# A minibinder against a CENP-V/GFA domain protein

The target is a CENP-V/GFA domain-containing protein from leotiomyceta.

Target sequence: MPEGGCFCGKTRYKYTGDVQAAATCHCRDCQKITGSAFSTNIIVPGDGFEVLGGNPKKHTVKADSGNQITSNFCPECGSTMWREGDTFGTAKVIKVGTLDDPKALNDAKPGVELYAPERVNWVKPVDGAGQKQGMPDSQAV

Starting binder sequence: GLSPEEAAREAANEGTFRLAPVVLAPHRAAIKKDPGSKAGRKAIREMRAKLKKMFGDDADRAFERMMRLIRQ

Folding the sequences together gives this model.
């Protein structure tokens, strides 16, 4: 069962089931949340997702669509570990860098890049990935 | 065979299609329950519109794939 957690180790989680999708997101929110040019994500079933330790805090915003998106983060160290929201149904969007497996980032080559027009000009598109204008249901670029 | 451009388009469509069942979960549920009902027909129209946005000219194939998943 894949497990992950925050930088300080106090918040821990697991998921079960197959990875449904892998995606990068170049939106301003993800840039601020990660302190990086983009976020790296896998989408996993909500069934079998479980907090194993700690007390993650939630922060909810409205997306451009009007749908709510919630970030789950460790209150001690600030690591954002997964997001959830109306667009994803019951699925969890895991920040891949918080998974324990050192191969997780290599295994998470994205099939789509979200908010591709927001990509910074020194980051190259991922070959073969769908390039989306915005959210998962948006047009291709 | 596929040209390099066609192969890249097919790979991007496959990556995008892995997201489609997640995005369309409520539509899938309504269609599976009763595709002939008012709610089911509305969900089909909305699903077609979303797939057209997501896939452009490849939307009909994406719709057929999605309907097969729903019927399973």
């Amino acid at each position: 069962m894949p497990e992950g957690g925050c930088f300080c180790g106090k918040t821990r989680y697991k998921y079960t089931g197959d990875v449904q999708a892998a995606a990068t997101c170049h939106c301003r929110d993800c840039q601020k949340i990660t302190g990086s040019a983009f976020s790296t994500n896998i989408i996993v079933p909500g069934d079998g997702f479980e907090v194993l330790g700690g007390n993650p805090k939630k922060h909810t915003v409205k997306a451009d669509s009007g749908n709510q998106i919630t970030s789950n983060f460790c209150p001690e160290c600030g690591s954002t570990m997964w997001r959830e929201g109306d667009t994803f149904g019951t699925a969890k969007v895991i920040k891949v860098g918080t998974l324990d497996d050192p191969k997780a980032l290599n295994d998470a080559k994205p099939g789509v890049e979200l908010y591709a027009p927001e990509r910074v000009n020194w980051v190259k598109p991922v070959d073969g990935a769908g390039q989306k204008q915005g959210m998962p249901d948006s047009q291709a670029v | 065979g596929l040209s390099p451009e066609e192969a890249a388009r097919e790979a991007a469509n496959e990556g995008t299609f892995r997201l489609a069942p997640v995005v369309l979960a409520p539509h899938r549920a309504a269609i599976k329950k009763d595709p002939g009902s008012k709610a089911g027909r509305k969900a089909i129209r909305e699903m077609r519109a979303k797939l057209k946005k997501m896939f452009g000219d490849d939307a009909d194939r994406a719709f057929e794939r999605m309907m097969r998943l729903i019927r399973q």

All structures and binding outcomes here are computed predictions, and none has been measured.

## Helix 1 and the target's loops

Computed against the starting sequence, leucine in place of the binder's Ala8 with serine in place of Val23 is strongly negative for binding. Ala8 originally grazes target Gly128, and Val23 rests against target Pro136 and Asp137. The variant cannot be placed reliably on the target, and neither substitution can be blamed alone. The starting sequence remains the working design.

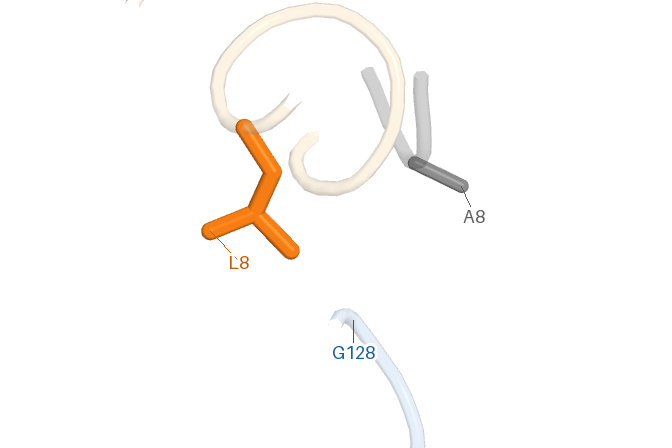
Leucine (orange) in place of Ala8 (gray) near target Gly128 (blue), with the variant overlaid on the earlier pose. In every panel, a dashed line is a polar contact in that particular model; some don't hold up in repeat predictions, and the text doesn't count them.

Asparagine in place of Gly15 seems to hurt predicted binding. Glycine only brushes target Gly111, whereas asparagine presses against it and hydrogen bonds to the backbone of target Gly128. Binder Lys53 gains a backbone hydrogen bond with target Gln139, but binder Ala11 loses Gly128, suggesting that a side chain here disturbs the helix's fit.

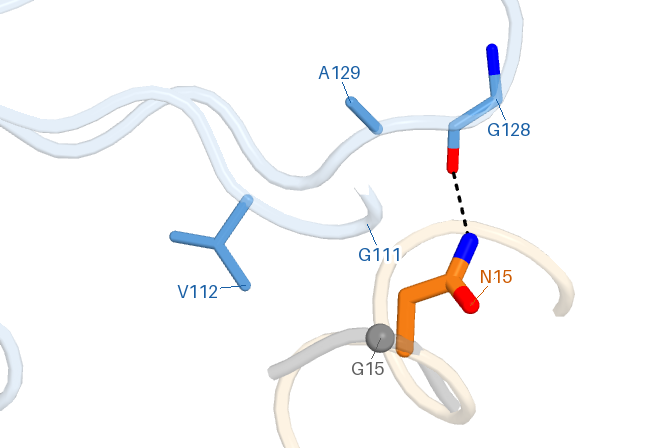
Asparagine in place of Gly15, with target Gly111, Val112, Gly128 and Ala129.

With glutamate in place of Ala8 and methionine in place of Leu19, recognition of the target is expected to improve. Glu8 hydrogen bonds to the backbone of target Gly128, despite the like charge of target Asp127 nearby. The longer, flexible methionine keeps leucine's contacts with target Ala21, Val112 and Pro136 and also reaches Ile43. Either substitution could be responsible, and both enter the working design.

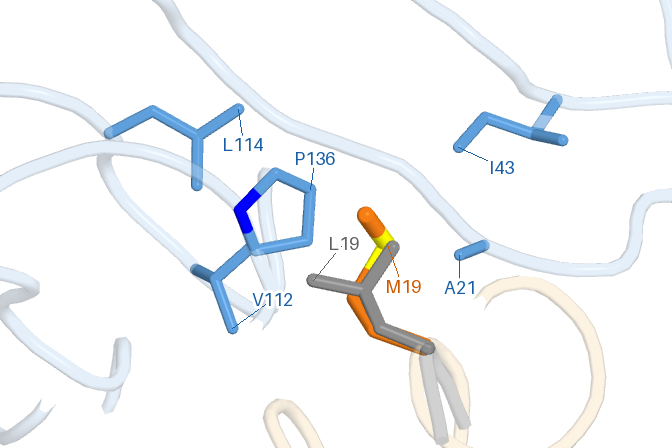
Methionine in place of Leu19, among target Ala21, Ile43, Val112, Leu114 and Pro136.

## The contact face and its surroundings

Predicted binding stays about level with phenylalanine in place of Leu51. Neither side chain at this helix 2 position makes lasting contact with the target, and binder Val23 loses its contact with target Asp137 at no evident cost. Leucine is retained.

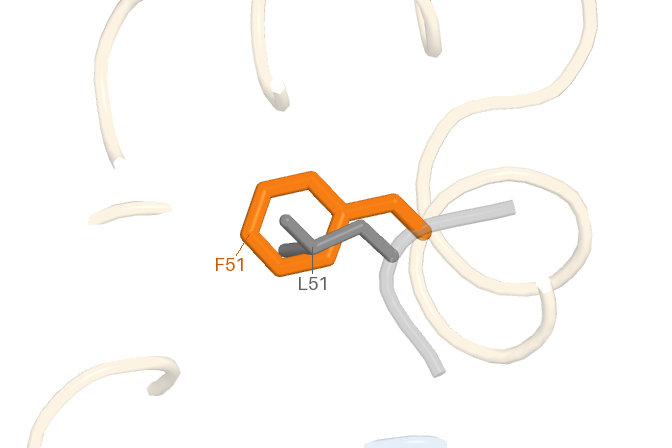
Phenylalanine in place of Leu51, with no target residue close enough to show.

The variant with phenylalanine in place of Thr16 is expected to bind about as well as the working design. Threonine, on helix 1, skims target Gly111, Val112, Gly130 and Lys132, while the ring lies against the last three and Ala140. The added contact brings no clear benefit, and threonine stays.

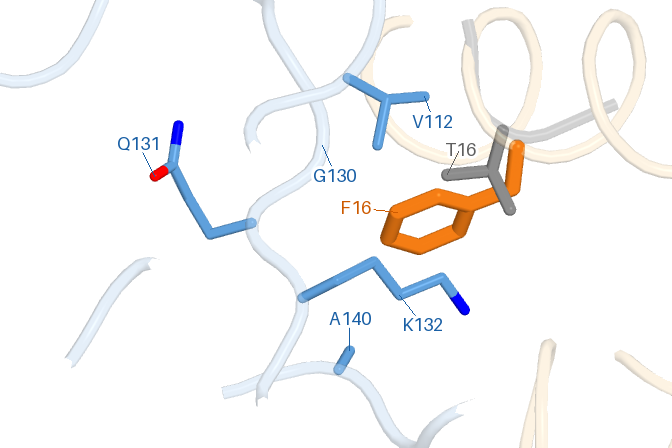
Phenylalanine in place of Thr16, with target Val112, Gly130, Gln131, Lys132 and Ala140.

Histidine in place of Ala12 is computed to be strongly negative for binding. Ala12 shares a backbone-to-backbone hydrogen bond with target Gly128, and the variant has no dependable bound arrangement. Such a bond brings the chains close together, probably leaving too little room for a ring.

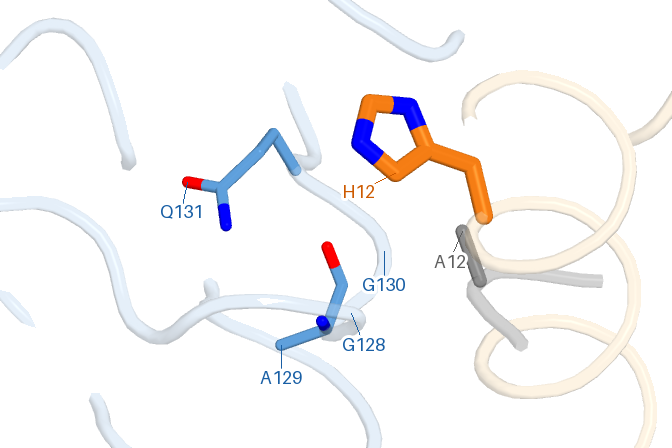
Histidine in place of Ala12, beside target Gly128 through Gln131.

Isoleucine in place of both Glu8 and Met19 seems to hurt predicted binding badly. In the working design, Glu8 bonds to target Gly128 and Met19 sits among target Ala21, Ile43, Val112 and Pro136. No convincing complex emerges for the variant. Isoleucine lacks both glutamate's polar group and methionine's reach, and either loss may matter.

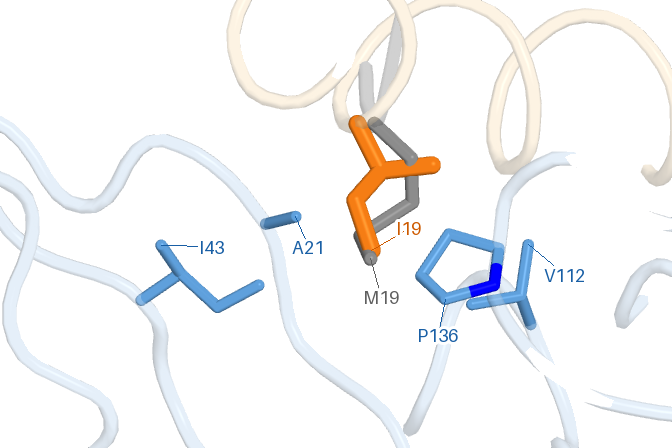
Isoleucine in place of Met19, with target Ala21, Ile43, Val112 and Pro136.

With glutamine in place of His27 and glutamate in place of Lys52, recognition is predicted to continue essentially unaltered. These positions, one on each helix, have no sustained contact with the target before or after. Binder Lys50 settles against target Asp137 without a clear gain, and neither substitution is kept.

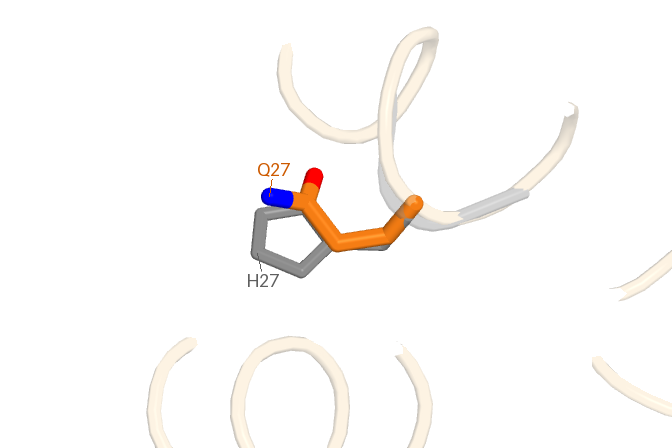
Glutamine in place of His27, with no target residue near enough to draw.

Given methionine in place of Pro21, predicted binding rises sharply. Neither residue steadily touches the target. Binder Met19 even loses contact with target Ala21 and Val112, as does binder Val23 with target Asp137, so the contacts do not explain the gain. Proline lacks the amide hydrogen used in helical hydrogen bonds, and replacing it may stabilize or reshape helix 1. Met21 joins the working design.

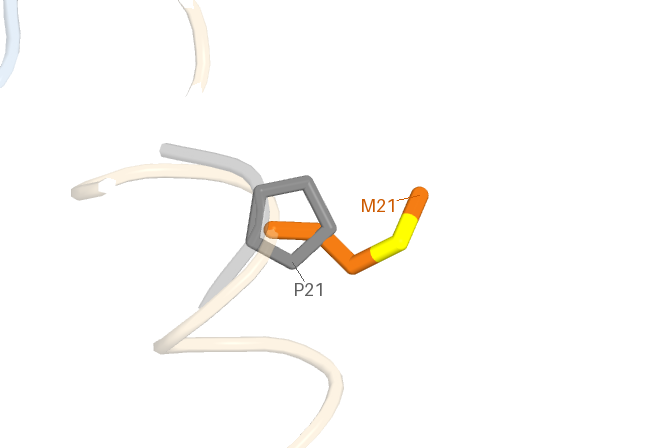
Methionine in place of Pro21, with no target residue within drawing range.

## Helix 1 opposite target Gly128

The variant with aspartate in place of Ala12 is predicted to bind far less tightly than the working design. It keeps the backbone bond to target Gly128 and adds packing and a hydrogen bond at target Gly130. However, binder Glu8 loses its hold on Gly128, and binder Met54 loses its hydrogen bond to target Lys132. Accommodating aspartate appears to cost contacts elsewhere.

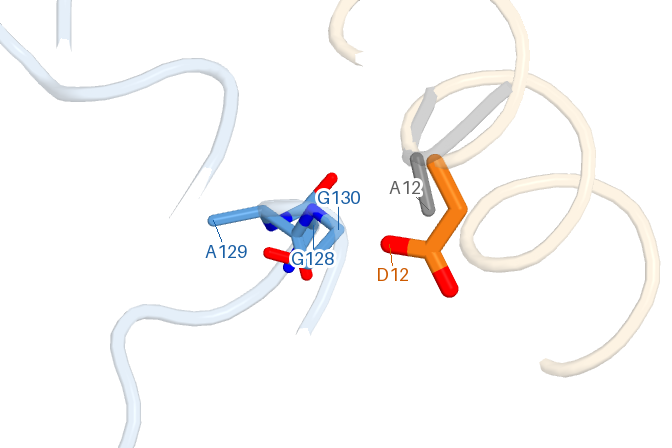
Aspartate in place of Ala12, beside target Gly128, Ala129 and Gly130.

Computed against the working design, leucine in place of Ala12 is negative for binding. Binder positions 8 and 12 both let go of target Gly128, and binder Asn13 bonds to it instead. The helix seems to shift along the loop to make room for the larger residue.

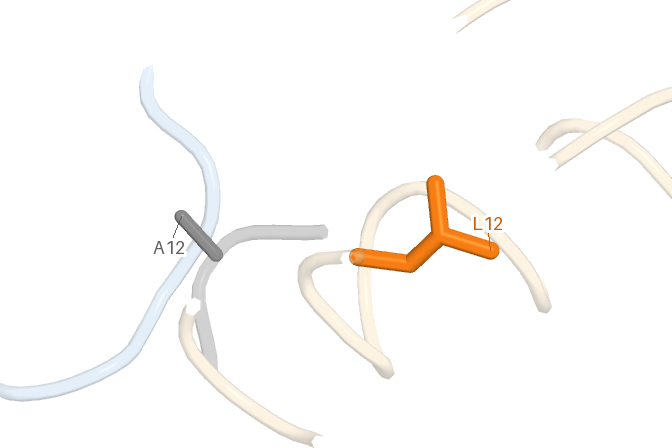
Leucine in place of Ala12, with the old binder overlaid on the new pose and no target residue close enough to show.

## Both helices, from target Gln20 to Asp137

Phenylalanine in place of Val22, together with asparagine in place of Lys53, seems to hurt modelled binding severely. Valine nestles against target Gln20, Ile43 and Phe88, while the ring retains only Ile43, which suggests a poor fit. Position 53 trades contact with target Ser138 for hydrogen bonds to Gln139 and the Asp137 backbone. The two effects cannot be separated.

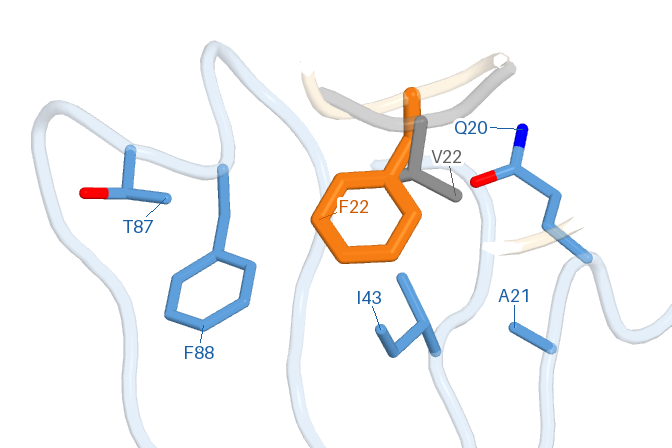
Phenylalanine in place of Val22, with target Gln20, Ala21, Ile43, Thr87 and Phe88.

With glutamate in place of Met19 and isoleucine in place of Val23, recognition is expected to deteriorate greatly. Met19 lies against target Ile43 and Pro136, and Val23 lightly touches target Thr87, Pro136 and Asp137. The variant's placement is too uncertain to assign contacts. Burying a charge among nonpolar residues is a plausible cause, though isoleucine may contribute.

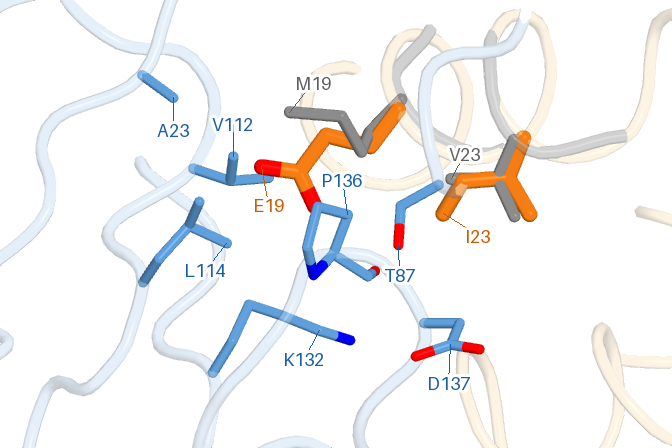
Glutamate in place of Met19 and isoleucine in place of Val23, overlaid on the earlier pose near target residues including Thr87, Val112, Pro136 and Asp137.

Predicted binding drops steeply with glycine in place of Arg18 and tyrosine in place of Met54. Arginine hydrogen bonds to the backbone of target Val19 and Gln20, whereas glycine merely grazes Gln20 and Ala21. Tyrosine preserves methionine's contacts with target Lys132 and Asp137, although binder Lys53 leaves target Ser138. The lost arginine bonds and glycine's tendency to loosen helices are likely factors, but neither substitution is tested alone.

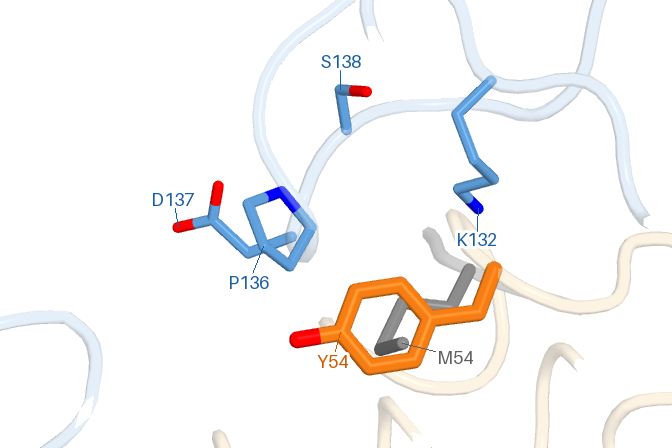
Tyrosine in place of Met54, with target Lys132, Pro136, Asp137 and Ser138.

The design with valine in place of Ala12 and isoleucine in place of Val22 is expected to bind much less tightly. Isoleucine keeps the contacts with target Gln20, Ile43 and Phe88. Binder positions 8 and 12 lose target Gly128, while binder Asn13 bonds to it and to target Gly130. The resemblance to the Leu12 variant points tentatively to position 12.

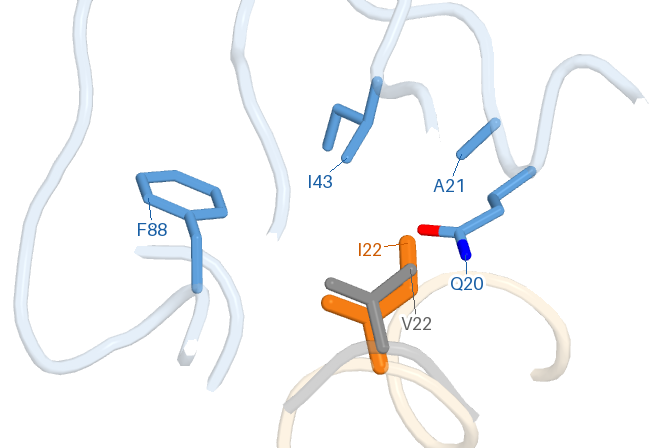
Isoleucine in place of Val22, with target Gln20, Ala21, Ile43 and Phe88.

Asparagine in place of Ala12 with leucine in place of Val22 is computed to be strongly negative for binding. Asn12 retains the backbone bond to target Gly128 and leans on Ala129 and Gly130, but binder Glu8 no longer rests against Gly128. Leu22 keeps target Gln20 and Ile43 and loses Phe88. The fit may suffer at either site.

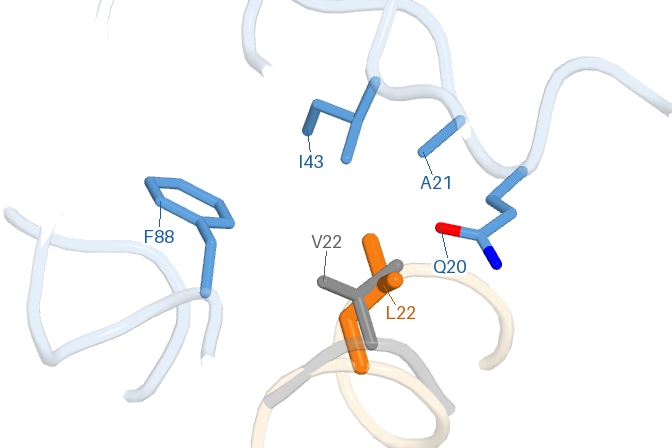
Leucine in place of Val22, with target Gln20, Ala21, Ile43 and Phe88.

## Contacts around target Gly128 and Lys132

Asparagine in place of Gly15, now alongside Glu8, Met19 and Met21, seems to hurt predicted binding greatly. Where glycine skims target Gly111 and Val112, asparagine again meets Gly111 and bonds to the Gly128 backbone. Binder Glu8 loses its packing against Gly128, and binder Met54 its bond to target Lys132. Crowding would account for the result in both backgrounds.

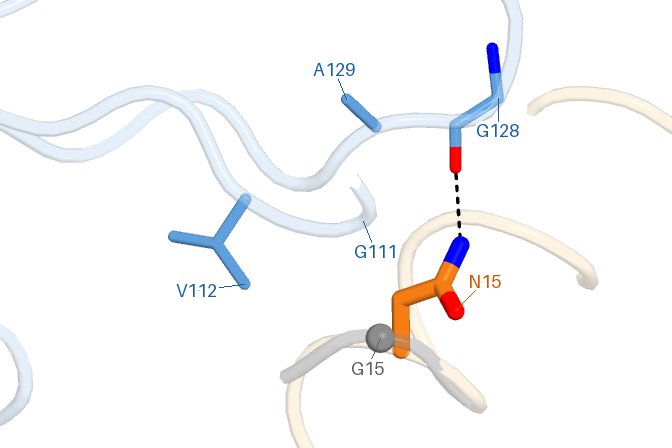
Asparagine in place of Gly15, near target Gly111, Val112, Gly128 and Ala129.

With asparagine in place of Glu8 and phenylalanine in place of Met54, recognition is predicted to deteriorate. Asn8 touches target Asp127 and Gly128 without charge repulsion, but gives up the hydrogen bond to Gly128. Phe54 keeps target Asp137 and adds Pro136, but loses the backbone bond to Lys132. The new packing may not repay the two lost bonds.

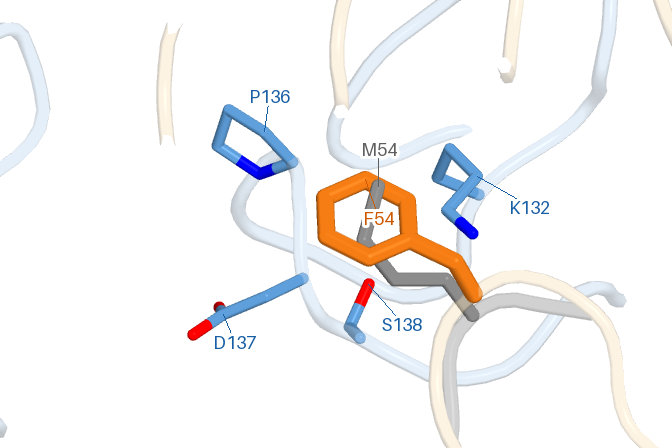
Phenylalanine in place of Met54, with target Lys132, Pro136, Asp137 and Ser138.

## The whole interface

The best design carries glutamate in place of Ala8, methionine in place of Leu19 and methionine in place of Pro21. It is predicted to bind far better than the start, with a confidently modelled interface.

Final binder sequence: GLSPEEAEREAANEGTFRMAMVVLAPHRAAIKKDPGSKAGRKAIREMRAKLKKMFGDDADRAFERMMRLIRQ

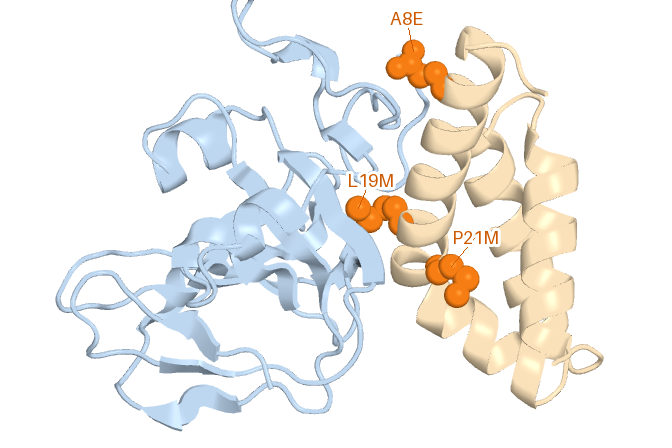
The final complex, with the target pale blue, the binder pale orange and the substituted side chains as orange spheres.

The predictions favor a helix 1 that lies close against target Gly128, held there by binder Glu8, Ala11 and the backbone of Ala12. Alanine at 12 and glycine at 15 suit this approach. Every design with a larger residue at either position fares worse, even when it adds contacts.

Farther along the binder, they favor Arg18 for hydrogen bonds to the target backbone, flexible nonpolar Met19 against target Ile43 and Pro136, and compact Val22 against target Gln20, Ile43 and Phe88. On helix 2, the best design keeps Lys50 in a salt bridge with target Asp137, Lys53 against target Ser138, and Met54 beside target Lys132 and Asp137. Lys50 and Ala11 are never varied, and the evidence for positions 8, 18, 19, 22, 53 and 54 comes from paired substitutions. With that caution, glycine at 18, glutamate or isoleucine at 19, and extra bulk at 22 look best avoided.

The predictions also strongly favor methionine over proline at binder position 21, which makes no lasting contact with the target. This suggests that the helix's own structure matters alongside the side chains it presents.